User: A helix-borne histidine, met by both aromatic rings and backbone from a minibinder, marks this site on the DUF3291 domain-containing protein of an Acidimicrobiia bacterium.

Target: MHLAQLNVGRLVDDPESDTVAEFMRALGPINGLGEVSPGFVWMLKDEDGEGATGQRFPGYEHDERYIANLTVWTSIDALHHFVTRSGHAMYLRRRREWFEKADQPTTVLWWIAEGHIPDLNEAADRLNALRRDGPTAAAFDLRTTFPEPAGSSVR

Starting binder: MIDLEKATDDELKDIVMEMMDDPIFDPEEGEYLYFMLKYGDPDNPEARRLIIEVIREYEEEKAAQ

This is the structural model for those sequences.
């Protein structure tokens, strides 16, 4: 199976504002680091390839500040390798400059069949399950992870 | 205070876990730091250096309260 990850956040200002301009300019480079990372499979992009910032998360269709990033990795180790790179880690540390502090989980992980392409409706259901029930094998977070299900096959 | 440069990965994980309970600290950042340590390569000094830097900044912020 492959590992899906959703991360959501709400910008502190409008996407066009100077306040978040540095983050908005960094999207291409950060996505590029992910795409060349070992074990990268797929990410949600706008038609112009700028990642998920032009996609509206279910329930937030009228909130242009609400940003979703949806990615797929071959394993937890592949995701770990990506997040430990200094380029990604630097932007993680500056996140509060651009994003509001959340009072609920903003990152959810779940296993998908190889070749399955997740969408934001599926991701929203997994995030809601994590927020409602805490980490489970069906929807978990970076702190409490669950191994790939045994015997999973696309056949 | 523990000497962070000599701390084990388990000791650093414990510190991060305690930091995540403090309202002054961003739990989203803590979750990523914990993940980096839990699956960390012992030969990745850049990740370890970053984690120590974040812990030191937290301690300075807390002392300034």

How do they fit together?

Model: All structures and outcomes here are computed, so experiments might tell a different story. The histidine is the target's His80. The binder's second helix lays Tyr32 and Phe35 on a largely hydrophobic patch beside it, while acidic binder residues pair with target Arg93, Arg95 and Arg96.

User: With that as the current lead, what does the step F25E/E29N/Y32A do?

Model: The modelled interface deteriorates, and the substitutions are dropped. No reliable pose emerges. Binder Phe25 and Glu29 only graze the target, whereas Tyr32 fills the space among target Val83, His88, Leu92 and Leu142, so losing its ring is the likeliest cost.

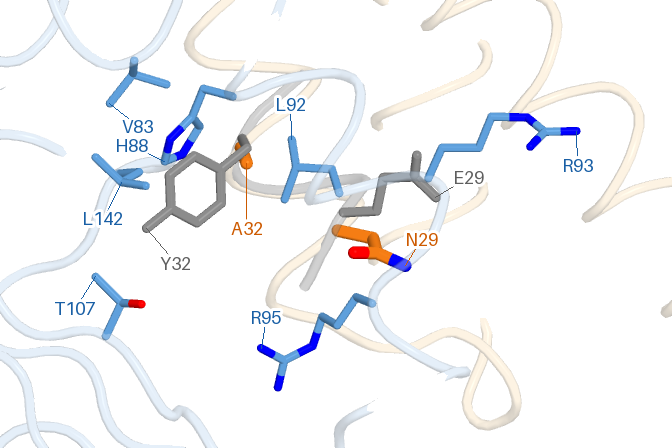
Y32A and E29N near target Val83, Leu92 and Arg93, with old side chains gray, new ones orange and target residues blue. These views use one predicted model apiece and draw its polar contacts as dashes; the description keeps to bonds found in a majority of the models.

User: And Y32L/F35Y?

Model: This is a poorer predicted binder, uncertainly placed and not kept. Leucine cannot reproduce Tyr32's hydrogen bond to target Gln5, and Tyr35 may push a hydroxyl among target Ile76, Leu79 and Val83.

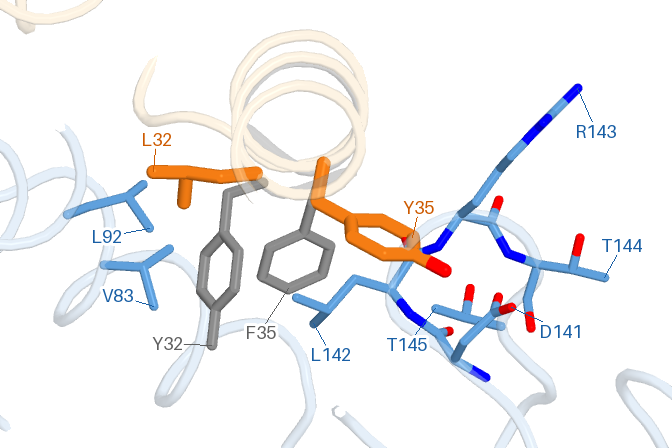
F35Y and Y32L overlaid on the earlier pose, near target Val83, Leu92 and Leu142.

User: What about E28Q/V54T/E57K?

Model: It is predicted to be deleterious, so the starting design stays. The pose is unresolved, but neutralizing binder Glu28 would remove salt bridges to target Arg95 and Arg96, and Lys57 in the third helix might repel target Arg93.

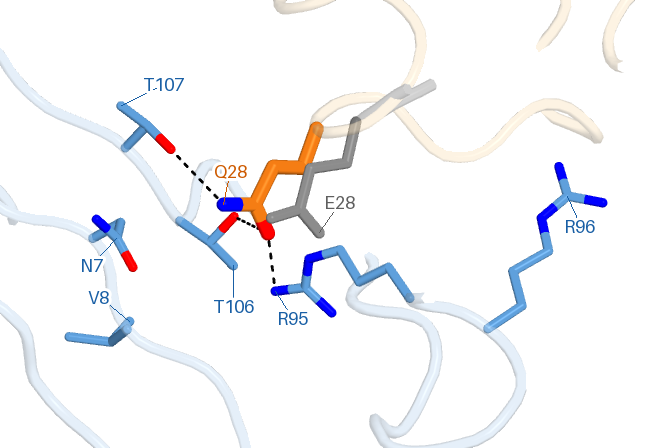
E28Q near target Asn7, Arg95, Arg96 and Thr106.

User: How does E29M/E31N fare?

Model: The modelled interface improves, making this the current lead. In the second helix, Met29 settles against target Leu92 and Arg93. Asn31 meets target Arg143 and removes a negative charge beside target Asp141. Added packing, relieved repulsion or both could account for the gain.

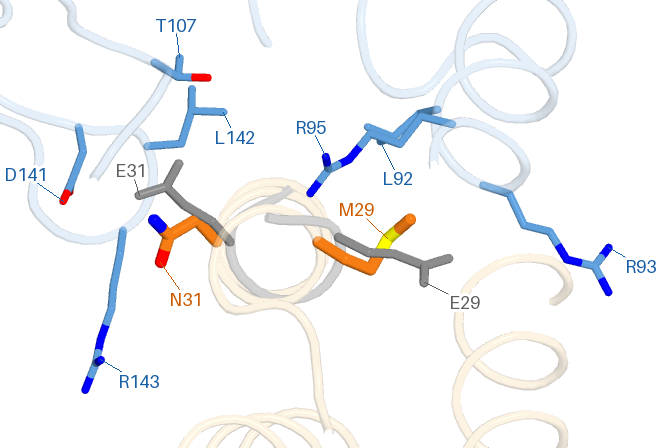
E31N and E29M near target Leu92, Arg93, Asp141 and Arg143.

User: What follows from I24R/E28R/N31Q/L50K?

Model: A far poorer predicted binder with no dependable pose, which is discarded. It gives up Glu28, which hydrogen-bonds to target Thr106 and Thr107, and Leu50, which rests on target Ala89 and Arg93. The added positive charges probably suit this basic surface badly.

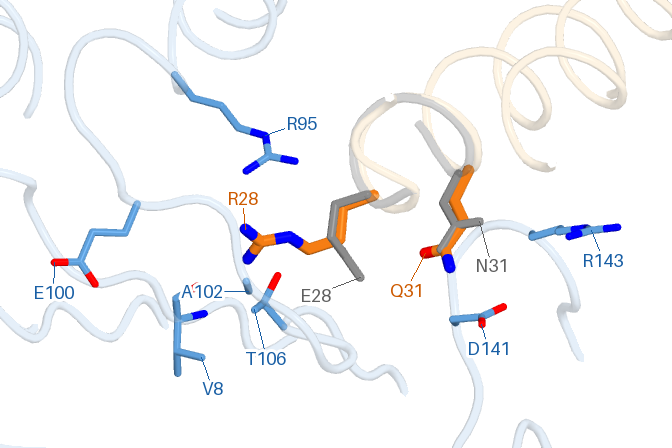
N31Q and E28R overlaid on the earlier pose, near target Arg95, Thr106 and Arg143.

User: And M17L/P27K?

Model: The pair is predicted to be beneficial and carries forward. Leu17 in the first helix leans on target Arg143 just as methionine does, while Lys27 loses proline's faint touch on target Lys101. These contacts do not explain the gain.

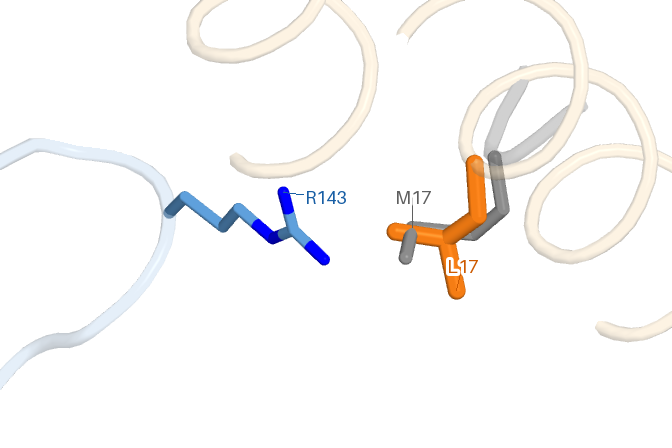
M17L beside target Arg143.

User: What does M20A/F25I/F35Y/M36F do?

Model: The modelled interface deteriorates sharply, and the current lead stands. Without a trustworthy pose, one can only infer that enlarging binder Phe35 and Met36 crowds the surface around target His80 and Thr84.

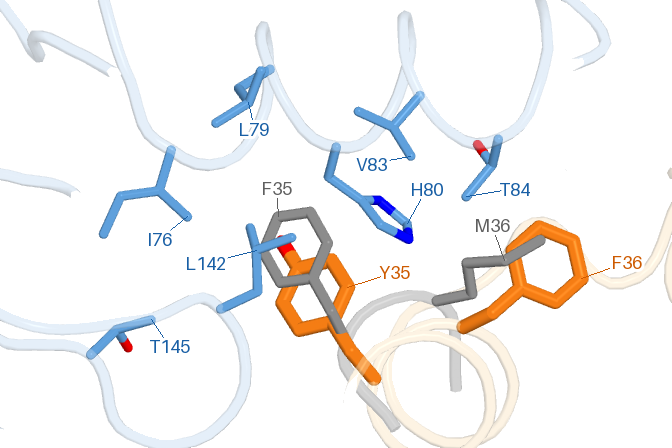
F35Y and M36F near target Ile76, His80, Val83 and Thr84.

User: How about L17W/E53Y?

Model: It gives a poorer predicted binder and is set aside. Trp17 still lies against target Arg143, while Tyr53 trades a salt bridge with target Arg93 for packing. Binder Pro23 also loses its backbone hydrogen bond to target Lys101, so the bulkier rings may shift the fit.

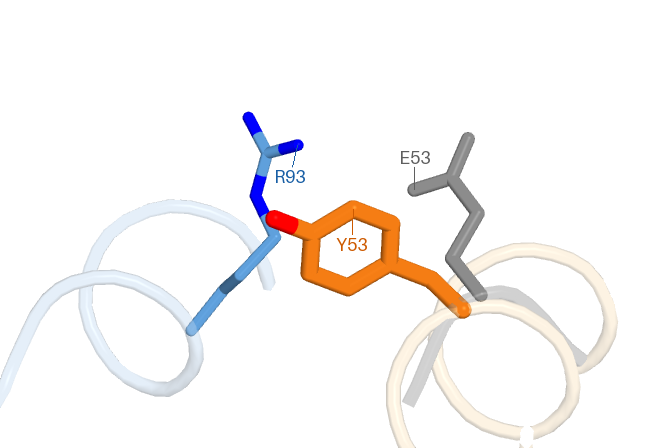
E53Y beside target Arg93.

User: And L17V/F25L/Y32H/A47H?

Model: This step is predicted to be strongly deleterious and is dropped. His32 retains target Leu92 and Leu142 but no longer reaches Val83, and Val17 hardly meets target Arg143. Shortening these side chains plausibly outweighs His47's new contact with target Thr84.

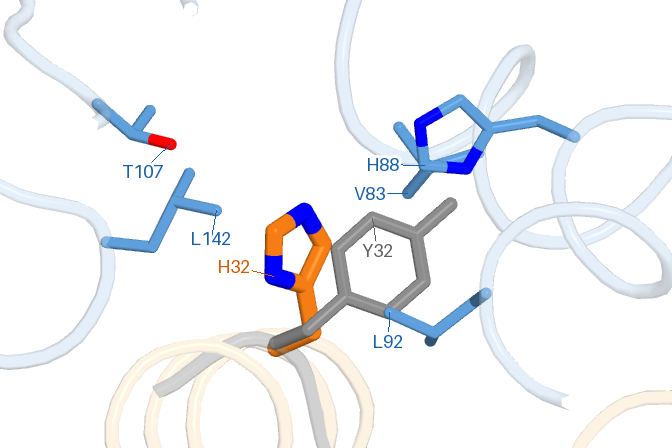
Y32H among target Val83, Leu92 and Leu142.

User: What happens with I24D/M29Y/A47I?

Model: A better predicted binder results and becomes the current lead. Tyr29 extends its position's packing to target Arg95, Ile47 rests on target Thr84, and the backbone of loop residue Asp24 bonds to target Lys101. A broad ring probably suits the long arginine side chains, though no substitution is isolated.

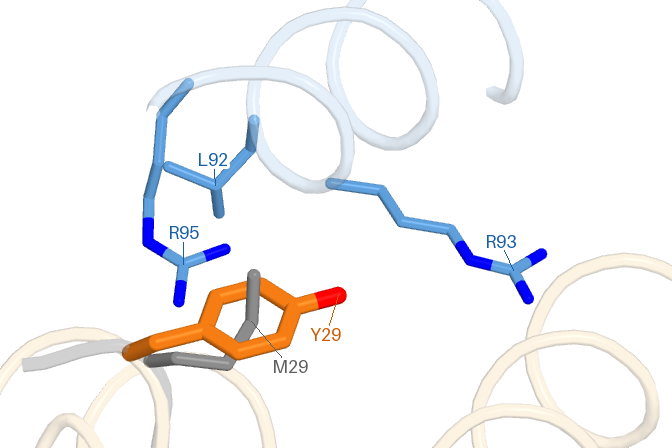
M29Y against target Leu92, Arg93 and Arg95.

User: And M20Q/D43N/E53D/E59R?

Model: The modelled interface improves, and all four are kept. Gln20 in the first helix hydrogen-bonds to target Arg143, which methionine merely brushes. That may offset the shorter Asp53 losing its salt bridge to target Arg93. Binder positions 43 and 59 make no lasting contact.

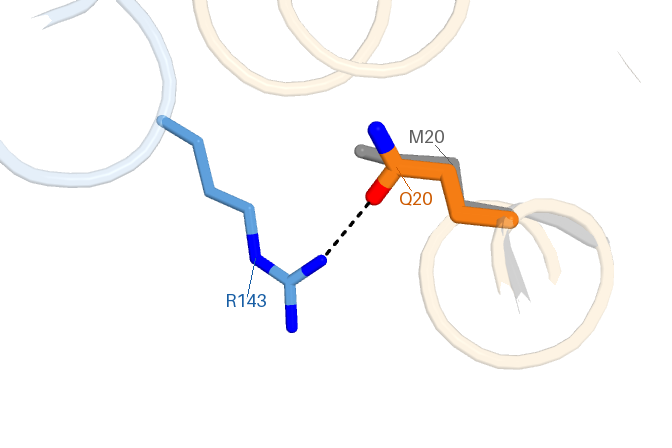
M20Q beside target Arg143.

User: What of M36F/I47Q?

Model: It is a much poorer predicted binder and is not adopted. The contacts leave this unexplained: Phe36 adds packing on target Val83 and Ala89, and Gln47 adds a hydrogen bond to target Thr84. More contact need not mean a better fit.

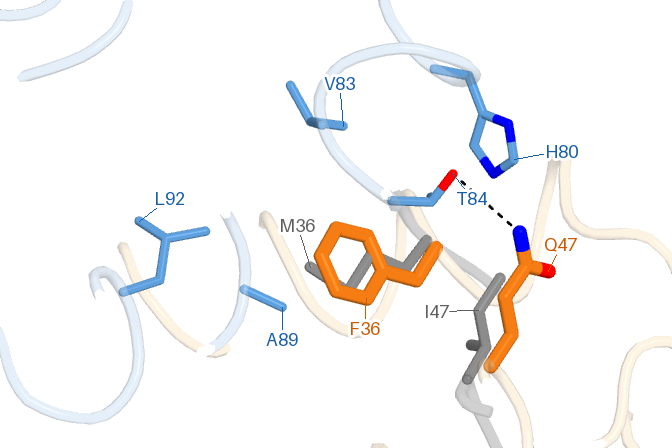
M36F and I47Q near target His80, Val83, Thr84 and Ala89.

User: How does P23E/E46M/I51V/E60A do?

Model: It is predicted to be beneficial and joins the current lead. Met46 in the third helix gains packing against target Ser86, a possible source of the benefit. Glu23 preserves the backbone bond to target Lys101, while Val51 and Ala60 stay off the interface.

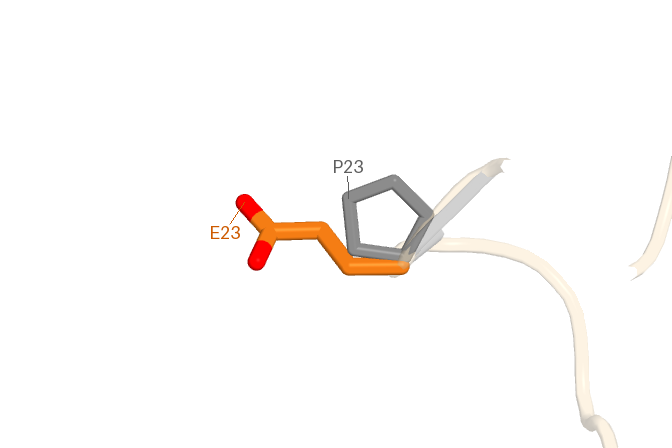
P23E, with no target residue close enough to draw.

User: And D9F/D21E?

Model: These are predicted to be neutral and are left out. Neither first-helix position engages the target before or after, and losing binder Tyr39's backbone bond to target His80 has little apparent effect.

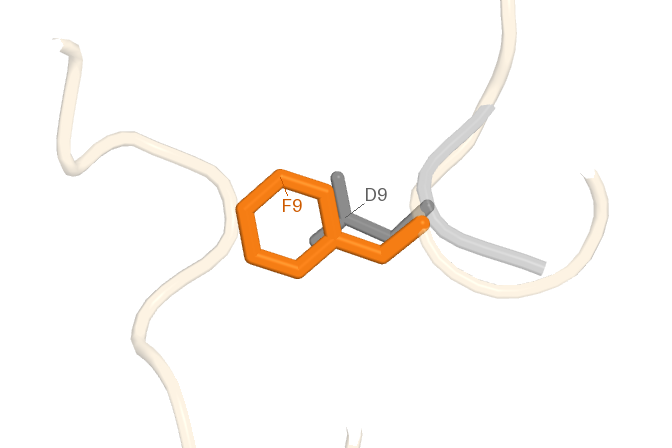
D9F, with no target residue within drawing range.

User: What does Y29L/M36A/L50A/E57K bring?

Model: The modelled interface deteriorates greatly, so nothing carries over. Leu29 loses packing on target Arg93, Lys57 forfeits the salt bridge to that same arginine, and Ala36 falls short of target Thr84. The losses probably add up.

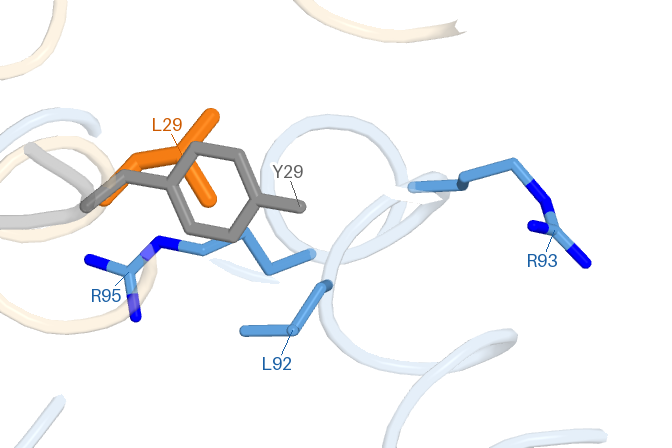
Y29L near target Leu92, Arg93 and Arg95.

User: And E23D/N31H/Y39F/D53E?

Model: This set is predicted to be highly deleterious and is rejected. In the loop after the second helix, Phe39 keeps its packing but loses hydrogen bonds to target Thr145 and His80. That may be the cost, although His31 could also fit less well against target Arg143. Restoring Glu53's salt bridge to target Arg93 does not compensate.

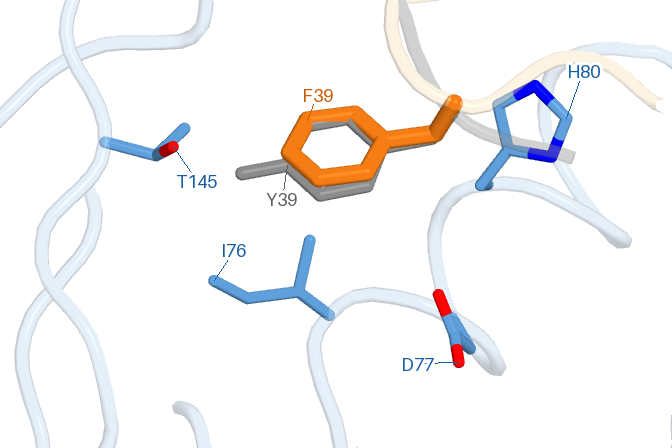
Y39F near target Ile76, His80 and Thr145.

User: What about Q20L/D26E/N31H/E57K?

Model: The variant is a far poorer predicted binder, leaving the current lead unchanged. Its placement is uncertain, but Leu20 cannot make glutamine's hydrogen bond to target Arg143, and Lys57 reverses the charge facing target Arg93. Lengthening binder Asp26 may also disturb its pairing with target Arg95 and Arg96.

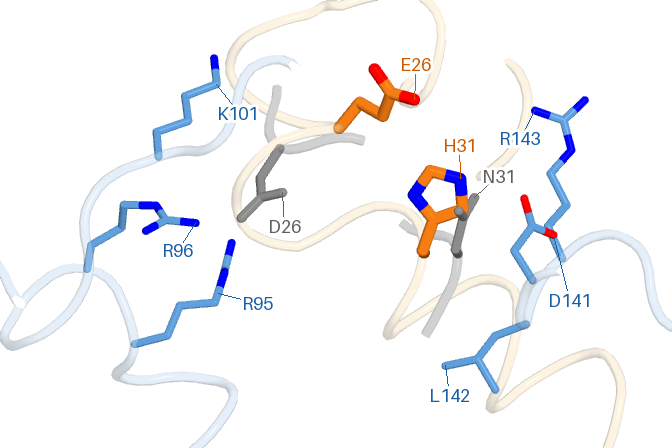
D26E and N31H overlaid on the earlier pose, near target Arg95, Arg96 and Arg143.

User: And L17E/Q20R/F25Y/Y29R?

Model: The modelled interface deteriorates severely, with no credible pose, and the set is discarded. Arg20 would face target Arg143, and Arg29 would replace a ring lying on target Arg93 and Arg95, so repulsion is a likely cause.

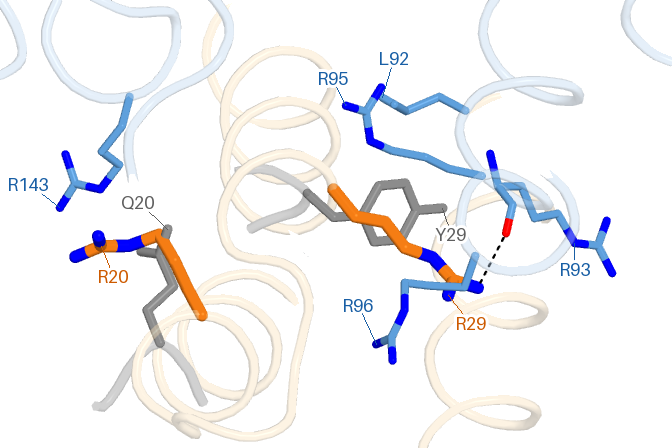
Y29R and Q20R near target Arg93, Arg95 and Arg143.

User: Which design comes out best overall?

Model: The one completed by P23E/E46M/I51V/E60A, a far better predicted binder than the start, with a confidently modelled interface.

Final binder: MIDLEKATDDELKDIVLEMQDDEDFDKEYGNYLYFMLKYGDPNNPMIRRLVIDVIREYRAEKAAQ

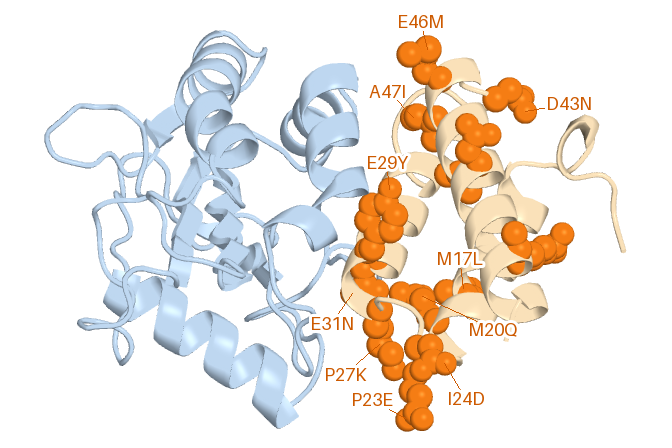
The final complex, with the target pale blue, the binder pale orange and side chains that differ from the start as orange spheres.

User: So what does this target want from a binder?

Model: The predictions favor an aromatic core: binder Tyr32 and Phe35 on the hydrophobic patch around target Val83, Tyr29 across target Leu92, Arg93 and Arg95, and Tyr39 hydrogen-bonding to target Thr145. Beside it, they favor nonaromatic hydrophobic residues, with binder Met36 and Ile47 on target Thr84 and binder Met46 on target Ser86.

Around the rim, binder Asp26 and Glu57 supply acids for the target's arginines, and binder Glu28 bonds to target Thr106 and Thr107. Target Arg143 takes packing from binder Leu17 and Asn31 and a hydrogen bond from Gln20.

Because substitutions come in groups, individual preferences remain inferences. Still, the predictions argue against positive charge at binder positions 20, 28, 29 and 57, smaller side chains at 32, phenylalanine at 36, adding a hydroxyl at 35 and removing the one at 39.